# Editing a nanobody against adenylosuccinate lyase

The target is bacterial adenylosuccinate lyase, possibly a single domain of it: MLHRHLNHQRYTLAAIDDAIARGRWGDWAELRQAALSDPVLLDKIERVCQARTADPYAQRYHFWRHYAQQHRASA

The starting nanobody, numbered sequentially rather than by an antibody scheme: QVQLQESGGGLVQAGGSLRLSCAASGRSIINYVVGWFRQAPGKEREFVATVLVRAGVAVYADFVKGRFTLSRDNAKNMVYLQMNSLKPEDTAVYYCGAFGLNSPLSPSGDFPYWGQGTQVTVSS

Predicted structure:
Amino acid sequence: MLHRHLNHQRYTLAAIDDAIARGRWGDWAELRQAALSDPVLLDKIERVCQARTADPYAQRYHFWRHYAQQHRASA
Amino acid sequence: QVQLQESGGGLVQAGGSLRLSCAASGRSIINYVVGWFRQAPGKEREFVATVLVRAGVAVYADFVKGRFTLSRDNAKNMVYLQMNSLKPEDTAVYYCGAFGLNSPLSPSGDFPYWGQGTQVTVSS
């Protein structure tokens, strides 16, 4: 329980954007682990991705948007 | 639960093409993420590409530069990596790995399921 609340508190929208846009696979694994049981973090991820769909790095934002939507639906 | 088997590796000349397959069995991978990784001798395992299987949304490592394309066939429970314009630097064992969206990552790694690997050798 406490780890889940701490996970979303560690990720600001800017930190999420940075991890998605410039993160390596390990940074992505950490974001996935944090989001696994934290619907607040999933909401933040989706918000970041919706704001960036015109970005030249859009493939990463499209992936994470779909990940968040599908993760919530399959929970 | 999920077993993965790669195929399609082999020896090819520089500039050539190969299509790798990742066959999944035991469970449908529709709600999984599947990734391709590679490892050359003496090097760390390197991310190549990943796909969110249901949506078909793919992400590629920067070194791919449009040369590789992920696809999937959900009816056959298969993921493919089409590799074009191959270079000697692409020589490696290629692995597919998978995780379910609601499954935790393994304690020792980032994917709980891995295939055995398929060798790709690109000669000059």
């Amino acid at each position: 329980m406490l780890h889940r609340h701490l996970n979303h508190q560690r990720y600001t929208l800017a930190a999420i954007d940075d991890a998605i846009a410039r993160g390596r696979w390990g940074d992505w694994a950490e974001l996935r682990q944090a989001a696994l049981s934290d619907p607040v973090l999933l909401d933040k991820i989706e918000r970041v991705c919706q704001a960036r769909t015109a970005d030249p790095y859009a493939q990463r934002y499209h992936f994470w948007r779909h990940y968040a939507q599908q993760h919530r639906a399959s929970a | 639960q999920v077993q993965l088997q790669e195929s399609g590796g082999g020896l090819v000349q520089a500039g050539g093409s190969l299509r790798l397959s990742c066959a999944a069995s035991g469970r449908s991978i529709i709600n999984y993420v599947v990734g391709w990784f590679r490892q050359a001798p003496g090097k760390e395992r390197e991310f190549v590409a990943t796909v969110l299987v249901r949506a078909g949304v793919a992400v590629y490592a920067d070194f791919v530069k449009g040369r590789f394309t992920l696809s999937r066939d959900n009816a056959k429970n298969m993921v493919y990596l089409q590799m074009n314009s191959l270079k000697p630097e692409d020589t490696a064992v290629y692995y597919c790995g998978a995780f379910g969206l609601n499954s935790p990552l393994s304690p020792s790694g980032d994917f709980p399921y891995w295939g055995q690997g398929t060798q790709v050798t690109v000669s000059s």

Every structure and binding effect described here is computed, not measured.

## Candidate 1: L52F and L105M

Looking at L52F with L105M, the predicted binding verdict is unfavorable. The binder's Leu52, in CDR2, rests against target Phe63 and His66, while its Leu105, in CDR3, meets target Ala29. The variant has no reliable bound position. A rigid ring may fit poorly at 52, but either edit could be responsible, and the starting sequence remains the working design.

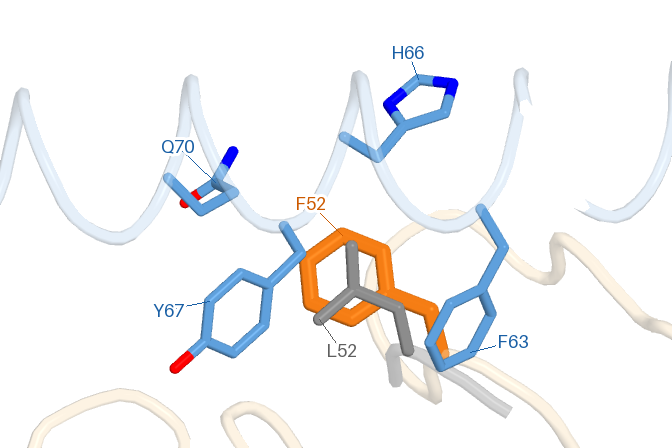
L52F beside target Phe63, His66, Tyr67 and Gln70, with the old side chain gray, the new one orange and target residues blue. These views use one predicted model apiece and draw its polar contacts as dashes; the description keeps to bonds found in a majority of the models.

## Candidate 2: L101I and L105P

In the L101I and L105P variant, predicted binding is far weaker than in the working design. These CDR3 leucines normally touch the target, Leu101 at Tyr67 and Gln70 and Leu105 at Ala29. Isoleucine branches nearer the backbone and proline restricts it, so the loop may change shape, but there is no dependable pose to check. Both edits are dropped.

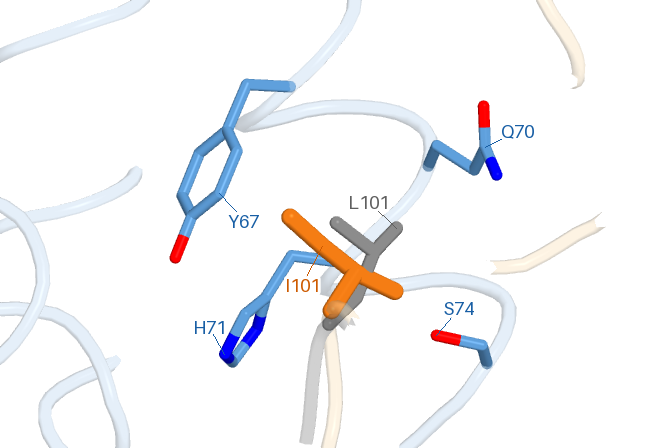
L101I overlaid on the earlier pose, near target Tyr67, Gln70, His71 and Ser74.

## Candidate 3: N31D, N102S and F111Y

For N31D, N102S and F111Y, the predicted change in binding is essentially none. Binder positions 31 and 102 lose their hydrogen bonds to target Gln70 and Ser74, respectively, and position 111 loses its steady contact with target Trp25. The contacts do not explain why these losses cost so little. The working design stays as it is.

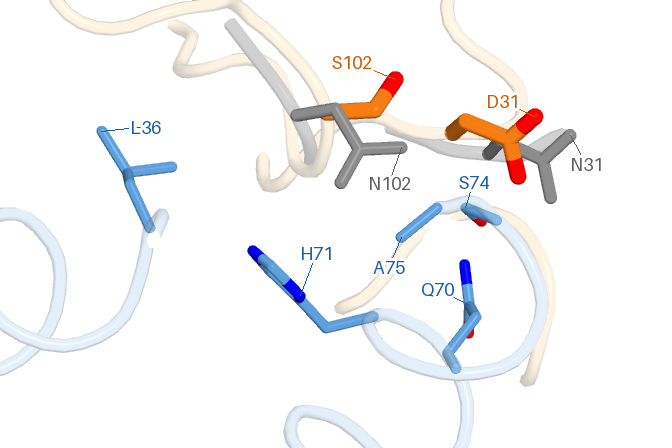
N102S and N31D with target Leu36, Gln70, His71, Ser74 and Ala75.

## Candidate 4: L101V and S103E

If we introduce L101V and S103E in CDR3, we see tighter predicted binding. Val101 keeps leucine's contacts with target Tyr67 and Gln70 and adds His71. Glu103, like the serine before it, only grazes target Leu36. Elsewhere, binder Leu52 now reaches target Tyr67, and binder Asn102 settles against target His71.

The shorter valine may let the loop sit closer to this target helix, although neither edit is tested alone. Both enter the working design.

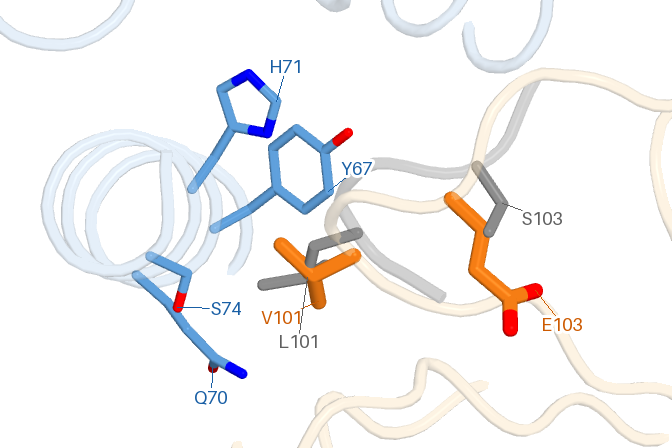
L101V and S103E with target Tyr67, Gln70, His71 and Ser74.

## Candidate 5: V51H and L105N

As we read the prediction, V51H with L105N is a large loss for binding. In the working design, Val51 of CDR2 only brushes target Phe63, and Leu105 now lies against target Arg32 and Gln33. Making both binder positions polar may disturb packing within the nanobody or across the interface. The variant cannot be placed with confidence and is set aside.

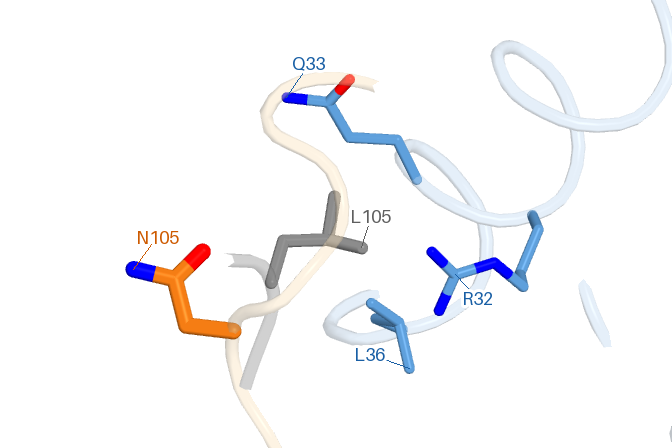
L105N superimposed on the earlier pose, beside target Arg32, Gln33 and Leu36.

## Candidate 6: F99W and E103Y

Summed up briefly, the prediction for F99W with E103Y is much worse. Binder Phe99, in CDR3, contacts target Trp25 and Arg32, whereas Trp99 meets target Trp28, Gln59 and Arg60. The faint contact of binder position 103 moves from target Leu36 to Arg60. The nanobody has docked differently, perhaps because the added bulk does not fit the old arrangement. Neither edit is kept.

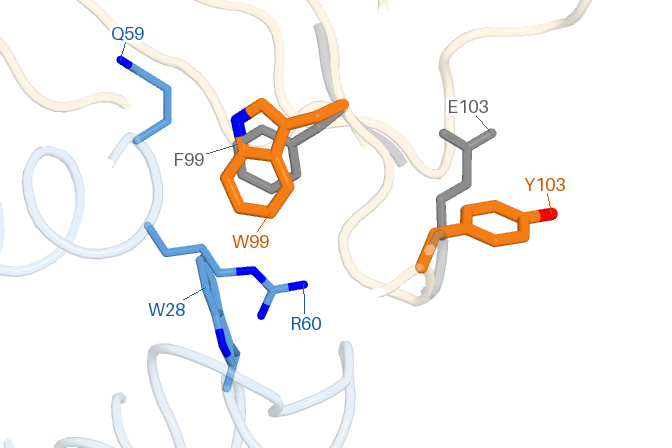
F99W and E103Y near target Trp28, Gln59 and Arg60, with the old binder laid onto the new pose.

## Candidate 7: I30T, A55Q and V59M

Looking at I30T, A55Q and V59M, the computed verdict is unfavorable. Each position keeps its target partners: 30 skims Gln70, 55 touches His66, and 59 sits among Trp28, Gln59, Arg60 and Phe63. New contacts even appear, including a salt bridge from binder Asp62 to target Arg60. They leave the decline unexplained, a reminder that added contacts need not improve a design. The edits are discarded.

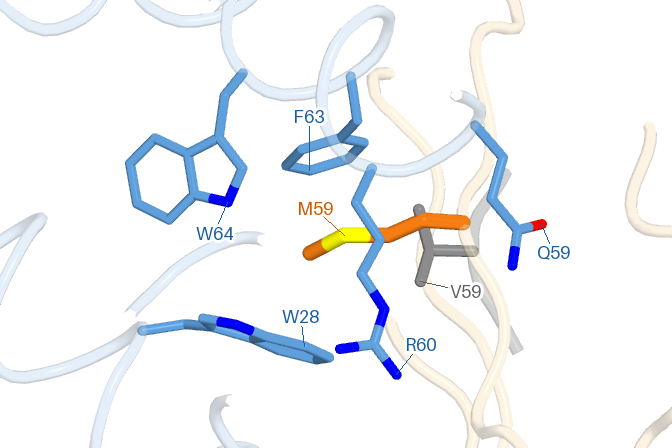
V59M among target Trp28, Gln59, Arg60, Phe63 and Trp64.

## Candidate 8: L52G and A55P

In the L52G and A55P variant, the modelled hold on the target is far weaker than in the working design. Binder Leu52 spans target Phe63, His66 and Tyr67, and binder Ala55 also touches that histidine. Glycine removes a hydrophobic side chain from these rings, while proline constrains CDR2. Either could explain why no trustworthy pose emerges, and neither goes forward.

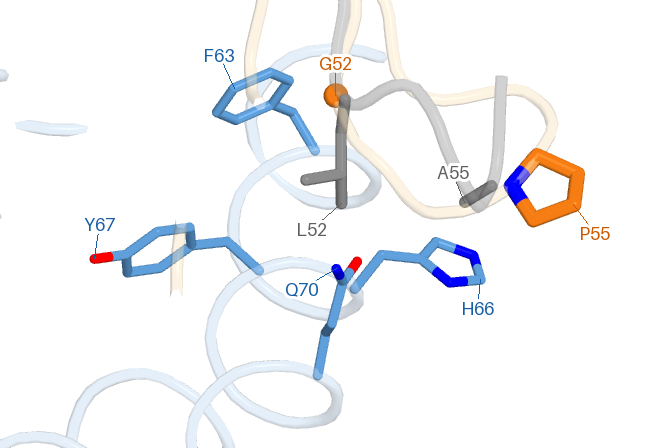
L52G and A55P placed on the earlier pose, with target Phe63, His66, Tyr67 and Gln70.

## Candidate 9: L52E and N102F

For L52E with N102F, the predicted change in binding is a large decrease. Glutamate would put a charge where binder Leu52 meets the target's aromatic rings. Phenylalanine lacks the polar side chain of binder Asn102, a residue that hydrogen-bonds to target His71 and Ser74. With the variant's position unresolved, these are only plausible causes. The working design stands.

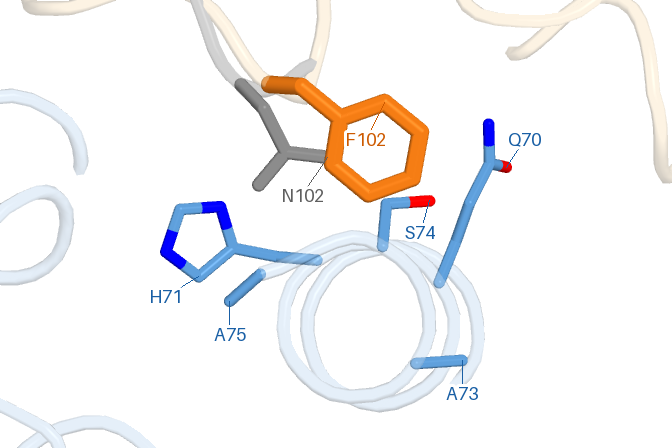
N102F overlaid on the earlier pose, near target Gln70, His71 and Ser74.

## Candidate 10: F99L and N102G

If we introduce F99L and N102G, we can expect tighter binding. Binder Phe99 leans on target Trp25 and Arg32, but Leu99 only grazes the arginine. Gly102 gives up asparagine's hydrogen bonds to target His71 and Ser74 and lightly touches target Leu36, Tyr67 and His71. Binder Val33 gains target Tyr67, while binder Leu105 loses target Arg32.

These mostly reduced contacts do not explain the gain, though smaller residues may let CDR3 settle with less strain. Both edits join the working design.

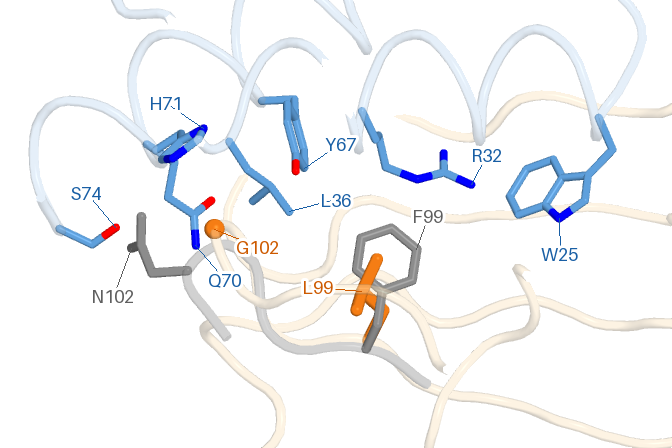
N102G and F99L with target Trp25, Arg32, Leu36, Tyr67, His71 and Ser74.

## Candidate 11: R54T and L99F

As we read the prediction, R54T with L99F is a loss for binding. Binder position 54 trades packing against target Gln70 for a hydrogen bond to it. The restored Phe99 presses on target Arg32 and Tyr67, while binder Leu52 loses that tyrosine. This fits a preference for leucine over a ring at 99, although R54T may contribute. We keep neither edit.

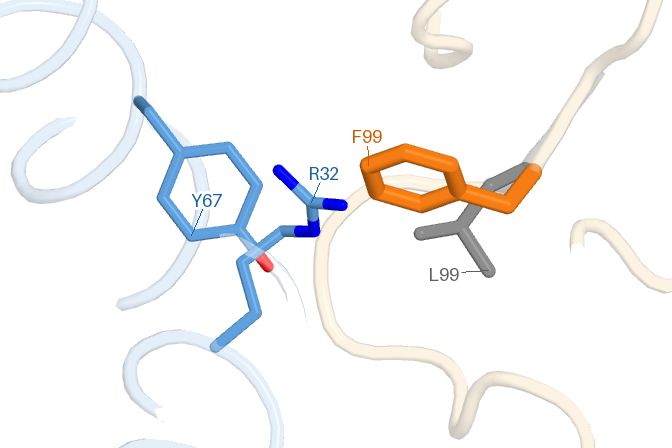
L99F beside target Arg32 and Tyr67.

## Candidate 12: V101L, P107D and G109A

In short, V101L, P107D and G109A together are predicted to be much worse. Leu101 retains target Tyr67 and Gln70 but loses His71, reversing a change seen in candidate 4. Binder position 107 has no lasting target contact before or after, and Ala109 skims target Trp25 as well as Ala29. The pose shifts, and binder Val33 loses target Tyr67. Replacing a proline and a glycine may also reshape CDR3. All three edits are dropped.

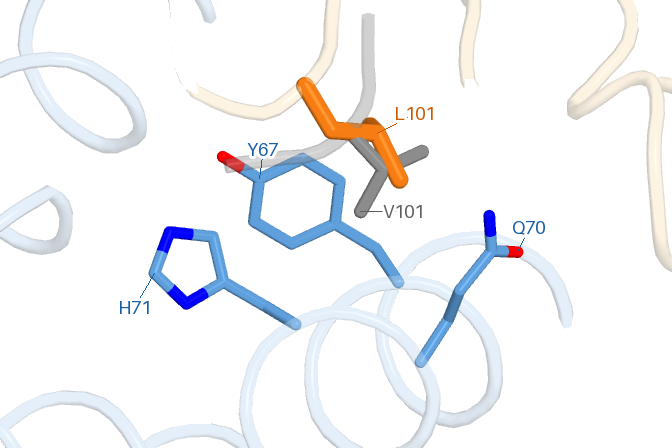
V101L against target Tyr67, Gln70 and His71.

## Candidate 13: Y32S, L105P and D110N

Looking at Y32S, L105P and D110N, the predicted verdict is favorable. Binder Tyr32 and Asp110 have no stable target partners, whereas Ser32 brushes target Gln70 and Asn110 hydrogen-bonds to target Trp25. Binder Leu105, by now back against target Ala29, gives way to a proline on target Gln33. Binder Leu99 also closes in on target Arg32.

Both the new hydrogen bond and a stiffer loop could help. Since L105P also appears in the much poorer candidate 2, its value may depend on the surrounding sequence. All three edits enter the working design.

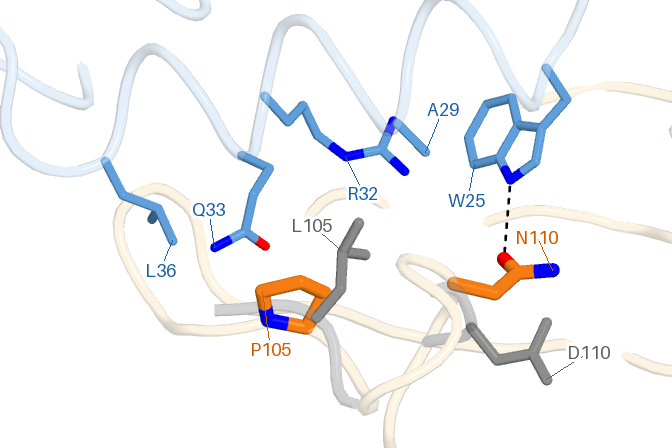
L105P and D110N with target Trp25, Ala29, Arg32, Gln33 and Leu36.

## Candidate 14: V57D, G102R and P105G

In the V57D, G102R and P105G variant, computed binding is far weaker than in the working design. Aspartate brings a charge to where binder Val57 meets target His62 and Phe63. Arginine adds bulk near target Leu36, Tyr67 and His71, and glycine removes the proline ring from beside target Gln33. Each could hurt, but no reliable pose shows how. None is retained.

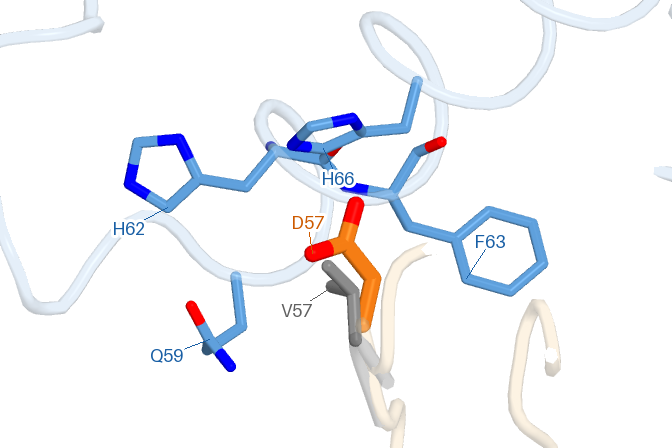
V57D superimposed on the earlier pose, with target Gln59, His62, Phe63 and His66.

## Candidate 15: L52I and E103W

For L52I with E103W, the expected change in binding is a steep decrease. Ile52 still contacts target Phe63, His66 and Tyr67, and Trp103, like glutamate, hardly reaches target Leu36. The losses lie elsewhere: binder Val101 leaves target Tyr67, and binder Asn110 loses its hydrogen bond to target Trp25. Altered branching or added bulk may therefore disturb CDR3 indirectly. The working design is unchanged.

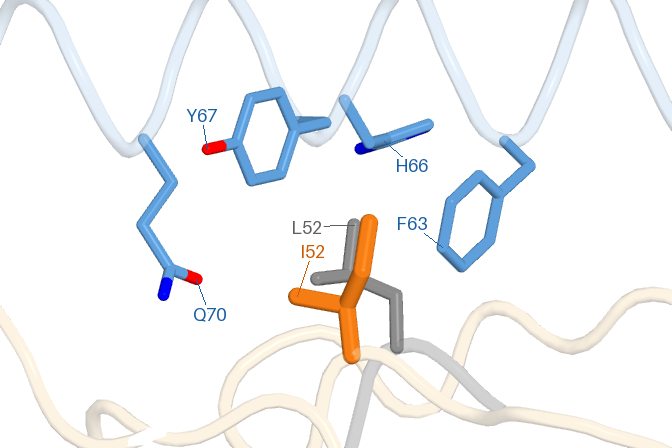
L52I among target Phe63, His66, Tyr67 and Gln70.

## Candidate 16: P105Y and N110M

If we introduce P105Y and N110M, we see much looser predicted binding. Tyrosine replaces the compact proline against target Gln33, and methionine lacks the amide of binder Asn110, the hydrogen-bond partner of target Trp25. Losing either feature might unsettle CDR3, though the variant's placement is too uncertain to tell. Both edits are rejected.

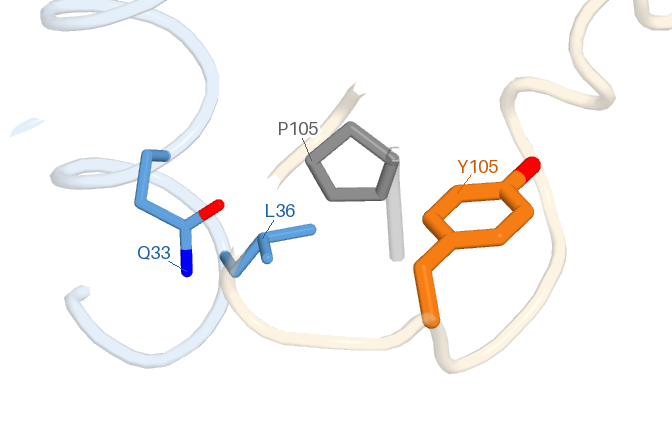
P105Y placed on the earlier pose, beside target Gln33 and Leu36.

## Candidate 17: T50L, L52F and V57M

As we read the prediction, T50L, L52F and V57M are a heavy loss for binding. All three enlarge CDR2 side chains. Leu50 adds target Trp28 to Trp25 and Phe63, Phe52 adds target Gln70, and Met57 exchanges target Phe63 for His66. The pose shifts, separating binder Val33 from target Phe63 and Tyr67, and binder Arg54 from target Gln70. This suggests an overfilled interface, and the edits are left behind.

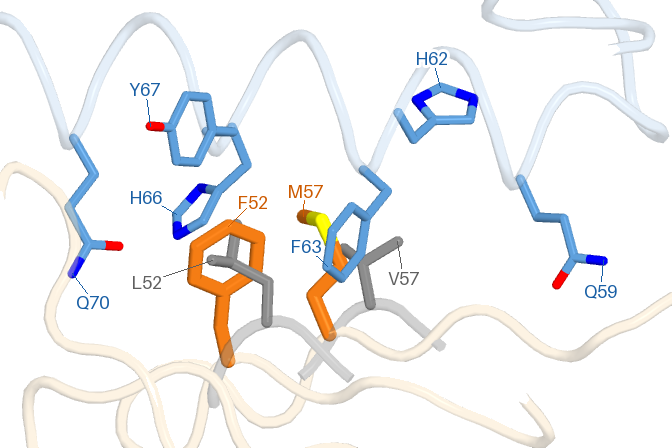
L52F and V57M with target Gln59, His62, Phe63, His66, Tyr67 and Gln70.

## Candidate 18: T50F and G109M

Put briefly, the prediction for T50F with G109M is much worse. Phe50 touches target Trp25 and Phe63 just as threonine does, while Met109 loses glycine's light contact with target Ala29 and Arg32. Binder Asp62 gains a salt bridge to target Arg60 and binder Pro105 reaches target Leu36, but the hydrogen bond from binder Asn110 to target Trp25 disappears. Crowding near that tryptophan is one possible cause. Neither edit is adopted.

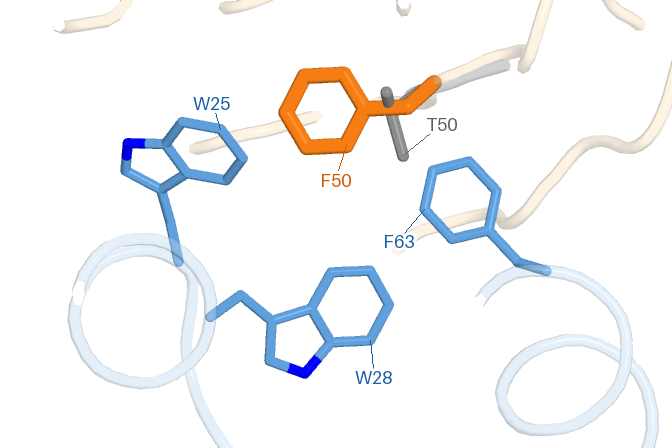
T50F beside target Trp25, Trp28 and Phe63.

## The final design: Y32S, F99L, L101V, N102G, S103E, L105P and D110N

The best design is candidate 13, which also carries the edits of candidates 4 and 10. It has a confidently modelled interface and is predicted to bind far better than the starting nanobody.

Its sequence is: QVQLQESGGGLVQAGGSLRLSCAASGRSIINSVVGWFRQAPGKEREFVATVLVRAGVAVYADFVKGRFTLSRDNAKNMVYLQMNSLKPEDTAVYYCGALGVGEPPSPSGNFPYWGQGTQVTVSS

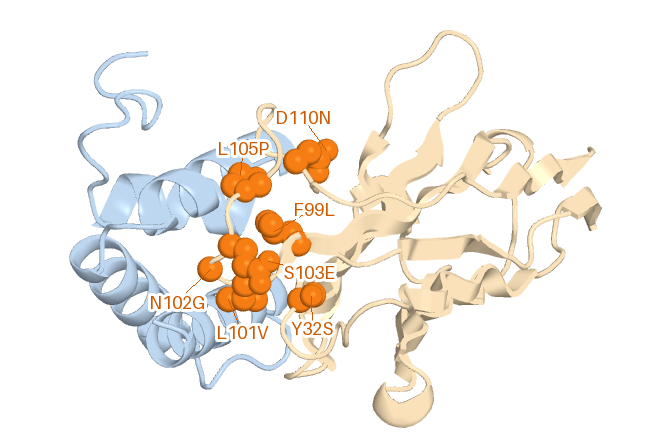
The final complex, with the target pale blue, the binder pale orange and side chains that differ from the start as orange spheres.

## What this target wants from a binder

The predictions favor modest, mostly nonpolar side chains against the aromatic residues of the target's helices. Binder Val33, Thr50, Leu52, Val57 and Val59 surround target Phe63, with Leu52 also spanning target His66 and Tyr67. Target Trp25 is held by binder Phe37, Phe47, Thr50 and Phe111, with a hydrogen bond from the neutral, polar Asn110. Target Gln70 meets binder Arg54 and the backbone of binder Asn31.

In CDR3, the favored combination is compact: leucine at 99 against target Arg32, valine at 101 against target Tyr67, Gln70 and His71, glycine at 102, and proline at 105 against target Gln33.

The predictions disfavor designs that replace binder Leu52, enlarge binder positions 50, 57 or 59, bring an acidic side chain up to target Phe63, or add large rings at binder positions 99, 102, 103 or 105. Because every edit is tested alongside others, these preferences describe combinations and remain tentative for any single residue.